Designing an antibody against Gp157

This site on Gp157 poses a mixed chemical problem. Acidic side chains lie among amides and small hydrophobic patches, across strands and loops, and a binder that covers them must compensate for the water they lose. All structures and binding effects here are computational predictions, with no experimental measurements behind them.

The target sequence is: MIDVKLIRLITGEEIIAEVVDWSNGILTIQNALVVIPQQGQVGFAPWATVIDPDVPEIGLDMKHVIYSVAVAPQVIEQYSKLFGGPDIITPNKQLIL

The starting antibody Fv is: VH: QVQLVQSGAEVKKPGSSVKVSCKASGGDFSTLVISWVRQAPGQGLEWMGWIDVSKGTTNYAQKFQGRVIITADESSNTAYMELNSLKSEDTAVYYCAKVLIYRGWGPGGGLIAVFGIWGQGTMVTVSS VL: DIVLTQTPLSLPVSLGDQASISCRSSQSLVSSGGTTGLHWYLQKPGQSPKLLIYKVKNRYSGVPDRFSGSGSGTDFTLKISRVEAEDLGVYFCSQGDLYLPHTFGAGTKLELK

Folding the sequences together gives this model.
């Protein structure tokens, strides 16, 4: 049901996000987190902040997306657990996967 | 970039069944939720049900419960809607649509579903 | 099931006019999180419906900014600031989330005088 992808931006950033739609050259995403490699683990950090709460989705121009690919199931599970409430981004300073 | 292409028009007799196909391309079929909506000639839109392809789970409108079967075949990237015990009132254009799933605002934000990408429609005519 | 009542059922216009279409629901569409699942579609003659507005006021990708949605609770409005020929057709409001039955208004036909 929820489609989770790993997305590489032209900035070199790698984000994990829920993908809603790809149309008209725009990839629409929500709940995006920066993926931070950590010596055999994966960390998550906030990516988009202070966005309009009525429009939580973000449109990415596909010209700025290098790839959008499947995520390992174990990483999807850990990512999905982060979306249970307003303070999930900072549950004890850092998440280790 | 998901595209939905439906099977051709059908003419059916009352009491028979129809099975309409909806072939998806340009995306990951296993992640899709496919909805079925019909429109009688000159009438409005009526939701019939949907399928979560990855889980095979379905949700049917109460009006169609017991008469409609929605399935998906991942090997062919095709969803199907079968409507049984056809009546003249079932004469309609049948659409499949990809459901777009948005998050609502706030804690535990609800899932908002809209029909963003539609097939071309399949006319089913039921006449004696 | 939630009933959506659209008014008017037919709206004759001249090109360049403003147009306003109303949708009223039989009960509040506001979820406990404050989000309202009220959407608008356009169906041109001989075509499939196309999504215009989702969550009351959010324009779908590629929808011109002359389309705007507003409203809350039970009363919702779609406005077109300057009608163009490509805007002619039938407009439907719709409500639903992933777990509840989806319903549609009966439609408003936007047509030339």
């Amino acid at each position: 049901m929820i489609d989770v992808k790993l997305i590489r931006l032209i900035t070199g950033e790698e984000i994990i996000a829920e993908v809603v739609d790809w149309s008209n050259g725009i990839l629409t995403i929500q709940n995006a987190l920066v993926v931070i490699p950590q010596q055999g683990q994966v960390g998550f950090a906030p990516w988009a902040t202070v966005i309009d709460p009525d429009v939580p989705e973000i449109g990415l121009d596909m010209k700025h997306v290098i790839y959008s690919v499947a995520v390992a199931p174990q990483v999807i599970e850990q990512y999905s657990k982060l979306f249970g409430g307003p303070d999930i981004i900072t549950p004890n300073k850092q998440l280790i996967l | 970039q998901v595209q939905l292409v439906q099977s051709g028009a059908e003419v059916k007799k009352p009491g028979s069944s129809v099975k309409v196909s909806c072939k998806a391309s340009g995306g990951d079929f296993s992640t899709l939720v496919i909805s079925w909506v019909r429109q009688a000639p000159g009438q409005g839109l009526e939701w019939m049900g949907w399928i979560d392809v990855s889980k095979g789970t379905t949700n049917y409108a109460q009006k169609f419960q017991g008469r409609v079967i929605i399935t998906a075949d991942e090997s062919s990237n095709t969803a199907y809607m079968e409507l049984n015990s056809l009546k003249s009132e079932d004469t309609a254009v049948y659409y499949c649509a990809k459901v777009l799933i948005y998050r609502g605002w706030g804690p535990g934000g609800g899932l908002i579903a809209v029909f963003g990408i539609w097939g071309q429609g399949t006319m089913v005519t039921v006449s004696s | 099931d939630i009933v959506l009542t659209q008014t008017p059922l037919s709206l004759p216009v001249s090109l360049g006019d403003q147009a306003s279409i109303s949708c009223r629901s039989s009960q509040s569409l506001v979820s406990s999180g404050g989000t309202t699942g009220l959407h608008w579609y356009l169906q041109k003659p001989g075509q499939s419906p196309k999504l215009l507005i989702y969550k009351v006021k959010n324009r779908y990708s590629g929808v011109p900014d002359r389309f705007s949605g507003s409203g809350s609770g039970t009363d919702f409005t779609l406005k077109i600031s300057r009608v163009e020929a490509e805007d002619l057709g039938v407009y439907f409001c719709s409500q639903g989330d992933l777990y509840l039955p989806h319903t549609f208004g009966a439609g408003t036909k936007l047509e030339l005088k």

Numbering is sequential along each chain. Antibody residues are marked heavy or light, and all others belong to the target. The antibody's binding loops are H1 to H3 and L1 to L3.

At the start, H3 lies against target M1, I2, V20 and Q30. Salt bridges join heavy K98 to target D21, heavy R103 to E18, heavy D28 to K5, light K55 to E57 and light K57 to D54.

What happens when the first step puts heavy G108K and heavy L111Y into H3? The pair is predicted to improve binding and is kept. The leucine touched only target I2. In a shifted pose, the tyrosine also reaches G85 and P86 and hydrogen bonds to E18 and N31, while heavy R103 trades its E18 salt bridge for a hydrogen bond to N31. A ring with a polar tip plausibly suits this mixed patch, though the lysine, which finds no steady partner, may also contribute.

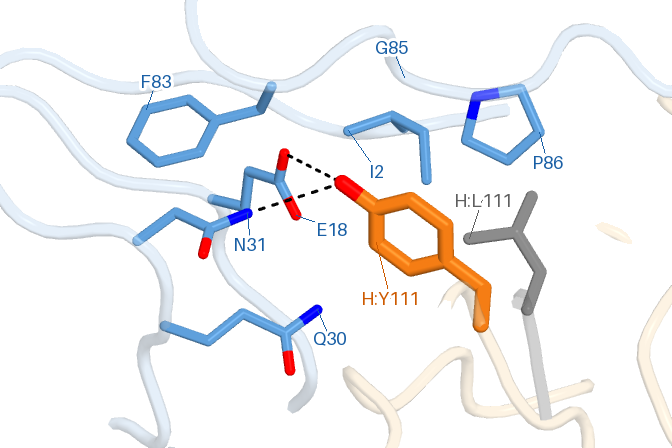
Heavy L111Y near target I2, E18 and N31, with the old side chain gray and overlaid on the new pose, the new one orange and the target blue. Here and below, any dashes link polar atoms that lie close in one sampled model; the description keeps to bonds found in a majority of the models.

How do heavy K98L, I101L and R103Y in H3 fare with light Y99I in L3? They are predicted to impair binding severely and are dropped. The model cannot place this variant reliably. Removing the heavy K98 salt bridge to target D21 and the heavy R103 hydrogen bond to N31 may be responsible.

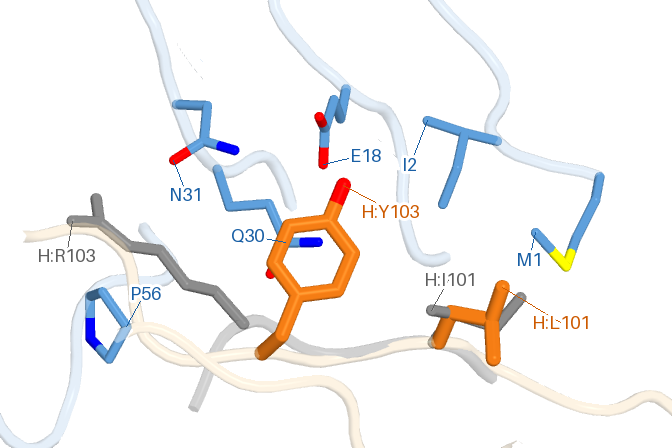
Heavy R103Y and I101L, overlaid on the earlier pose, near target M1, I2, Q30 and N31.

What about heavy L100R and Y111L in H3, with light N58R and Y60F in L2? This is expected to be a far weaker binder than the best design so far. Its pose is uncertain, but leucine cannot supply the hydrogen bonds from heavy Y111 to target E18 and N31, one of several possible costs.

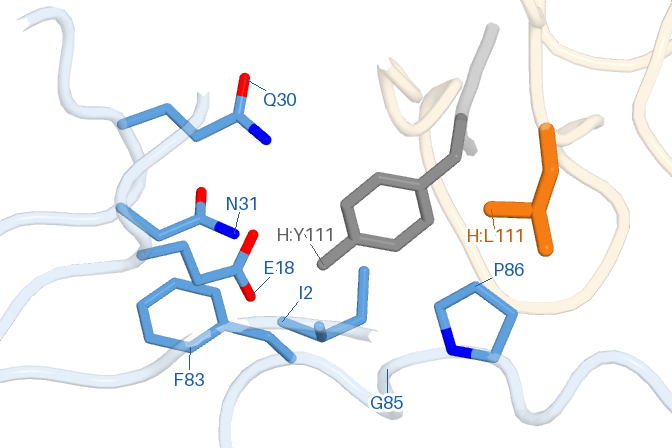
Heavy Y111L, overlaid on the earlier pose, near target I2, E18 and N31.

What follows from heavy W105R in H3 and light P101R in L3? They are expected to enhance affinity, and both carry forward. The tryptophan lay against target D54 and hydrogen bonded to its backbone, whereas arginine forms a salt bridge with it, probably a better match for a carboxylate. Light R101 also gains contact with I96 as the pose moves, so neither mutation earns sole credit.

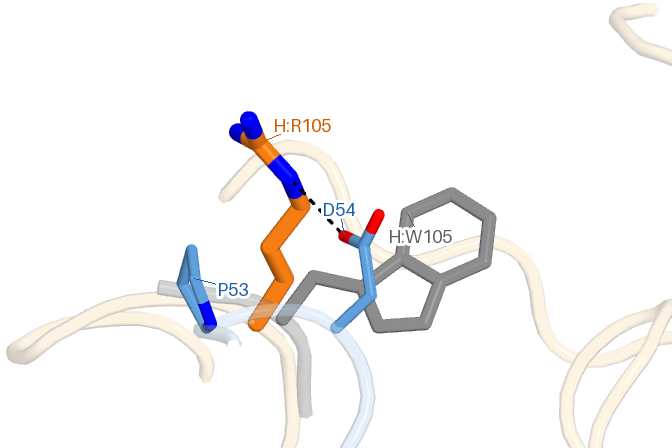
Heavy W105R beside target P53 and D54.

How does binding respond to heavy K55Y in H2, heavy K98H in H3, and light L98K and L100R in L3? The set is predicted to be very damaging and is discarded. No dependable pose emerges. Mostly neutral histidine probably replaces lysine poorly at target D21, and the light mutations put positive charges where leucines touched hydrophobic M1 and positive K93.

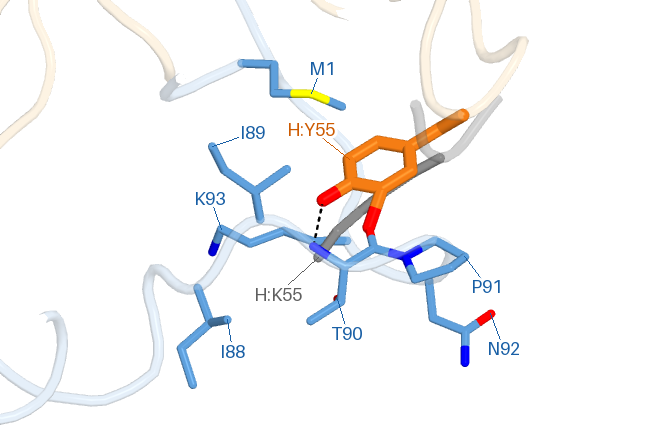
Heavy K55Y with target M1 and I88 through K93.

What if heavy N59L in H2 joins light Y54W in the framework and light L100A and R101Y in L3? This step is predicted to diminish binding greatly. Tryptophan preserves the tyrosine's contacts with target E57, but L3 lets go of K93 and I96. The shifted pose also loses packing at D3 and D21, which new contacts elsewhere apparently fail to offset.

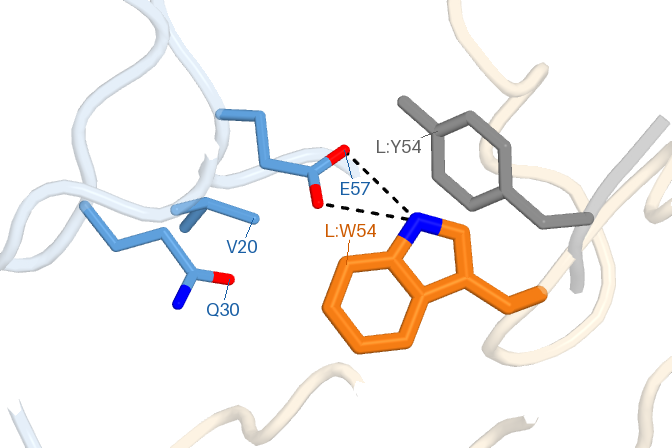
Light Y54W near target V20, Q30 and E57.

What do heavy D52R in H2 and heavy L100T in H3 do? They are expected to reduce affinity sharply, and the pose becomes uncertain. The original residues rested against target M1 and D21, respectively. A long, positive arginine may fit poorly beside the target's amino terminus.

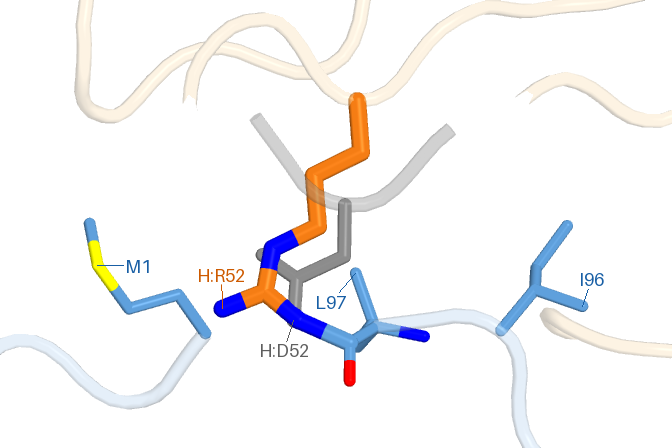
Heavy D52R with target M1, I96 and L97.

Where do heavy W50L in H2, heavy Y102R in H3, light Y60H in L2 and light Y99T in L3 lead? The result is expected to be a much weaker binder. Its contacts cannot be trusted, but it lacks the heavy Y102 ring that lay across target V20 and E57, a plausible loss.

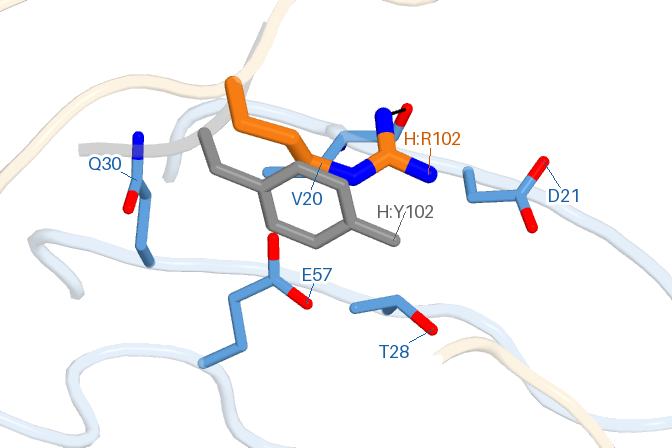
Heavy Y102R near target V20, D21 and E57.

How about heavy Y102W, R103S and G104D in H3, plus light L98F in L3? Together they are predicted to impair binding severely, leaving no reliable pose. Serine is probably too short to reproduce the arginine's contacts with target Q30, N31 and P56, and aspartate brings negative charge toward an acidic surface.

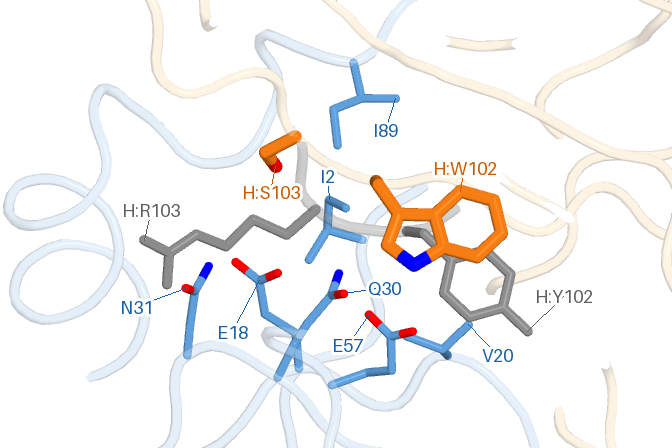
Heavy Y102W and R103S, overlaid on the earlier pose, near target V20, Q30, N31 and E57.

What comes of pairing heavy N59R in H2 with heavy L100V in H3? The pair is predicted to be highly damaging. With the placement in doubt, the reasons are guesses: arginine may repel target K93, which the asparagine grazed, and valine may fall short of D21.

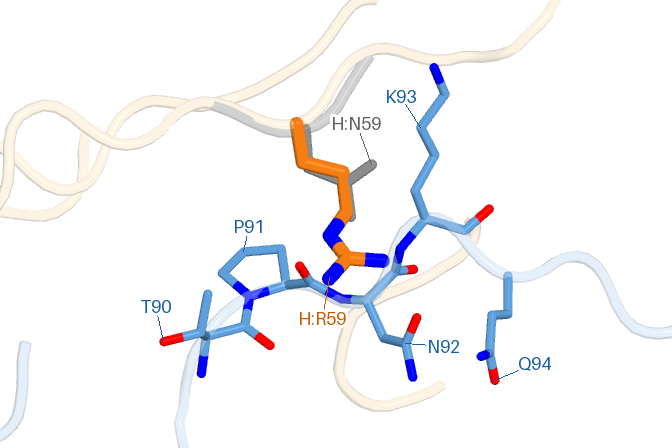
Heavy N59R, overlaid on the earlier pose, near target T90 through Q94.

What is the effect of heavy G26S in H1 with heavy S54V in H2? They are expected to reduce affinity greatly. Faint contacts with target W22 and M1 vanish, which hardly explains so large a change. The effect may be indirect, since the pose moves, separating heavy V33 from M1 and breaking the heavy R103 hydrogen bond to N31.

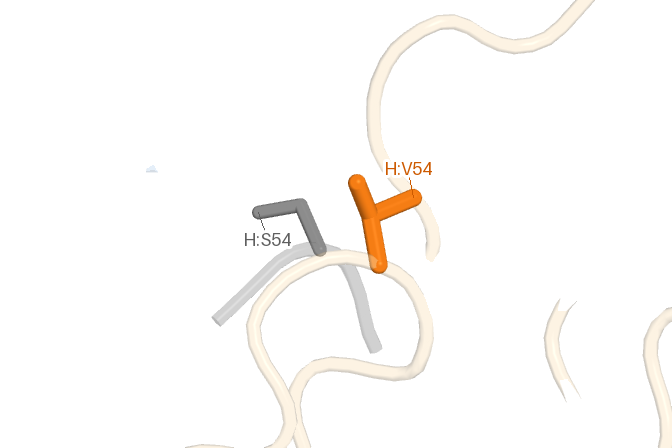
Heavy S54V, with the old binder overlaid on the new pose and no target residue close enough to draw.

And heavy S54D in H2 with heavy G104E in H3? These are predicted to diminish binding steeply. Neither acid finds a steady partner, where the old residues brushed target M1 and P56. In the altered pose, heavy R103 regains its E18 salt bridge but loses packing on Q30 and P56 and its hydrogen bond to N31. Repulsion from the acidic target may drive the rearrangement.

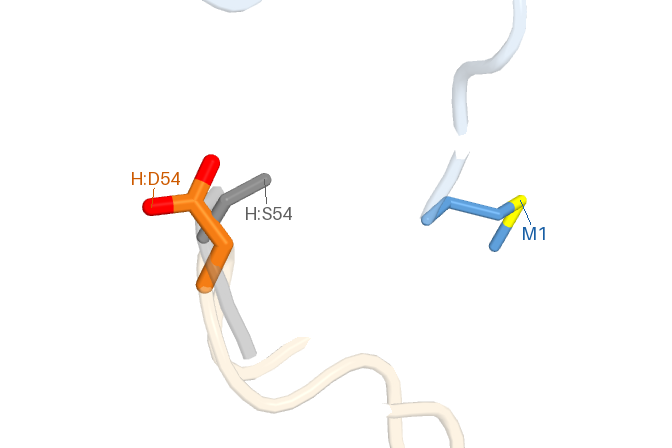
Heavy S54D near target M1.

What happens with two phenylalanines in H3, heavy K98F and Y111F? They are predicted to impair binding badly. No pose is convincing, but phenylalanine has neither the charge that paired with target D21 nor the hydroxyl that bonded to E18. Either loss could matter.

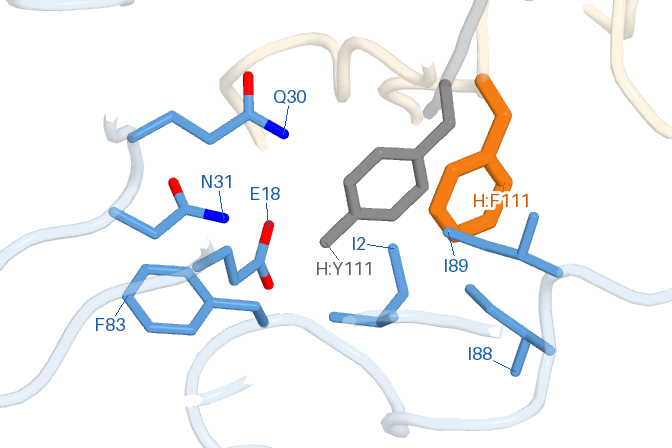
Heavy Y111F, overlaid on the earlier pose, near target I2, E18 and N31.

How do heavy S54T in H2, heavy Y102W in H3, and light Y99L and R101H in L3 turn out? This variant is expected to be a far weaker binder, with no settled placement. Tryptophan may be too bulky for the tyrosine's seat on target V20 and E57, though the other mutations cloud that reading.

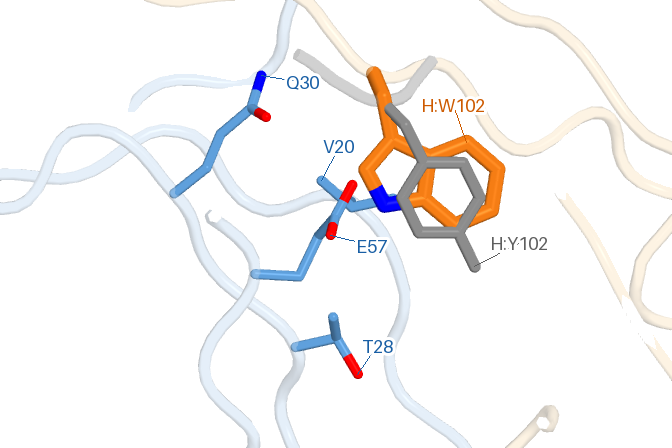
Heavy Y102W near target V20, Q30 and E57.

What if heavy S54G in H2 and heavy L100I in H3 accompany light Y99K and L100W in L3? The combination is predicted to be very damaging. Isoleucine leans on target V20 instead of D21, and the new L3 side chains only skim the region around P91. Heavy K98 loses its D21 salt bridge and light L98 leaves M1, suggesting that the harm spreads through neighbours.

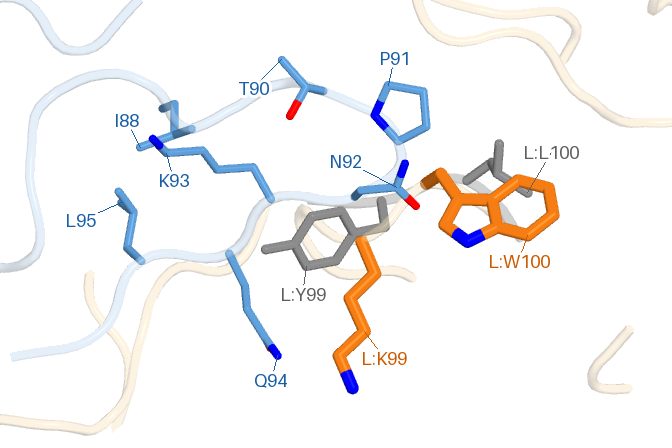
Light Y99K and L100W near target T90, P91 and K93.

What results from heavy T31N in H1, heavy Y102E and G106R in H3, and light Y99F in L3? They are expected to reduce affinity drastically. The pose is unresolved, but replacing a ring beside target V20 and E57 with glutamate probably sacrifices packing and brings like charges together.

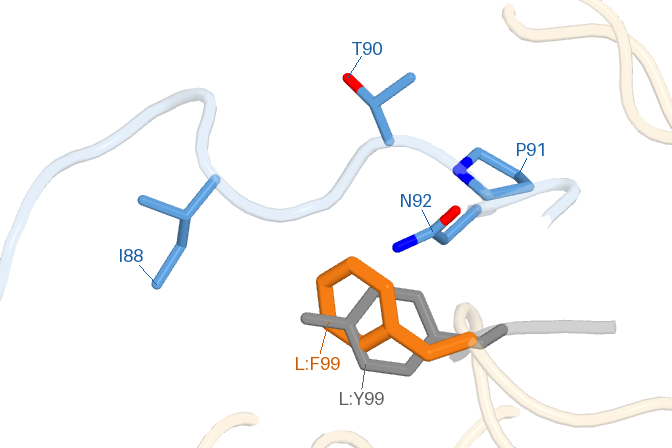
Light Y99F, overlaid on the earlier pose, near target I88, T90 and P91.

How does the design fare with heavy T31S in H1, heavy I117K in H3, light Y60F in L2 and light Y99S in L3? This step is predicted to boost binding and becomes the best design so far. The contacts do not explain why. Packing on target D3 fades, light F60 cannot keep the hydrogen bond to D21, and light S61 loses its bond to N24 as the pose shifts. Neither light S99 nor heavy K117 has a steady partner, though the lysine might attract the acidic surface from a distance.

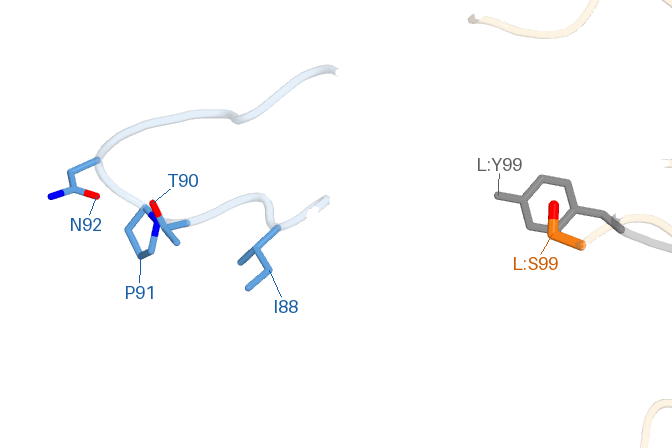
Light Y99S with target I88, T90 and P91.

What do heavy I101R and R105Y do in H3? They are predicted to diminish binding greatly and are not kept. The new arginine gains a salt bridge to target E18 and a hydrogen bond to the P86 backbone, but gives up the isoleucine's packing on M1. Tyrosine touches D54 without the former salt bridge. Packing on M1, I2 and Q30 is also lost elsewhere in the shifted pose, so the costs seem to outweigh the gains.

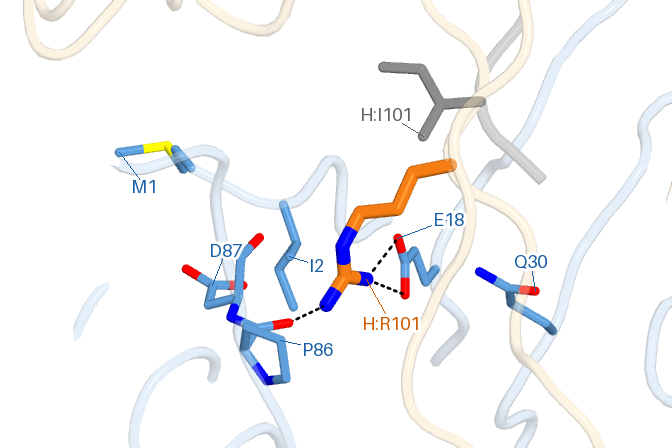
Heavy I101R near target M1, I2, E18 and P86.

The best design overall carries heavy T31S, W105R, G108K, L111Y and I117K with light Y60F, Y99S and P101R. It is expected to be a much stronger binder than the start, and its interface is modelled with moderate confidence.

Its sequence is: VH: QVQLVQSGAEVKKPGSSVKVSCKASGGDFSSLVISWVRQAPGQGLEWMGWIDVSKGTTNYAQKFQGRVIITADESSNTAYMELNSLKSEDTAVYYCAKVLIYRGRGPKGGYIAVFGKWGQGTMVTVSS VL: DIVLTQTPLSLPVSLGDQASISCRSSQSLVSSGGTTGLHWYLQKPGQSPKLLIYKVKNRFSGVPDRFSGSGSGTDFTLKISRVEAEDLGVYFCSQGDLSLRHTFGAGTKLELK

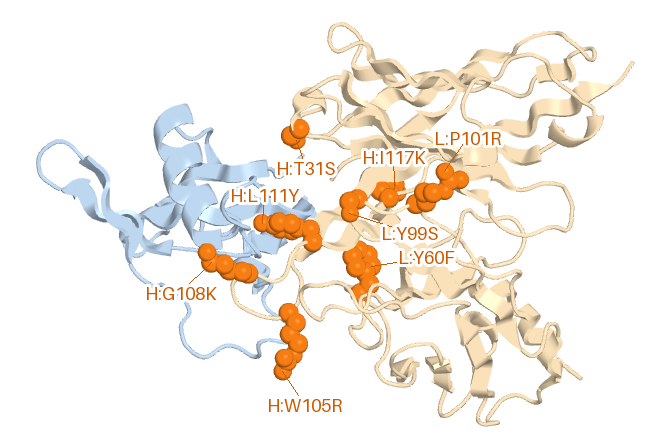
The final complex, with Gp157 pale blue, the antibody pale orange and the mutated side chains as orange spheres.

The predictions favor positive side chains facing this target's acids: heavy K98 at D21, heavy R105 and light K57 at D54, and light K55 at E57. They favor hydrophobic cover for target M1 from heavy V33, heavy I101 and light L98. Tyrosine suits the mixed patches, with heavy Y102 on V20 and E57 and heavy Y111 on I2 and E18, while the long heavy R103 spans Q30, N31 and P56.

Because the mutations come in groups, each preference is an inference. With that caution, the predictions argue against adding acids to H3, replacing heavy S54 or heavy L100 even with similar residues, and buying a new salt bridge at the expense of established packing.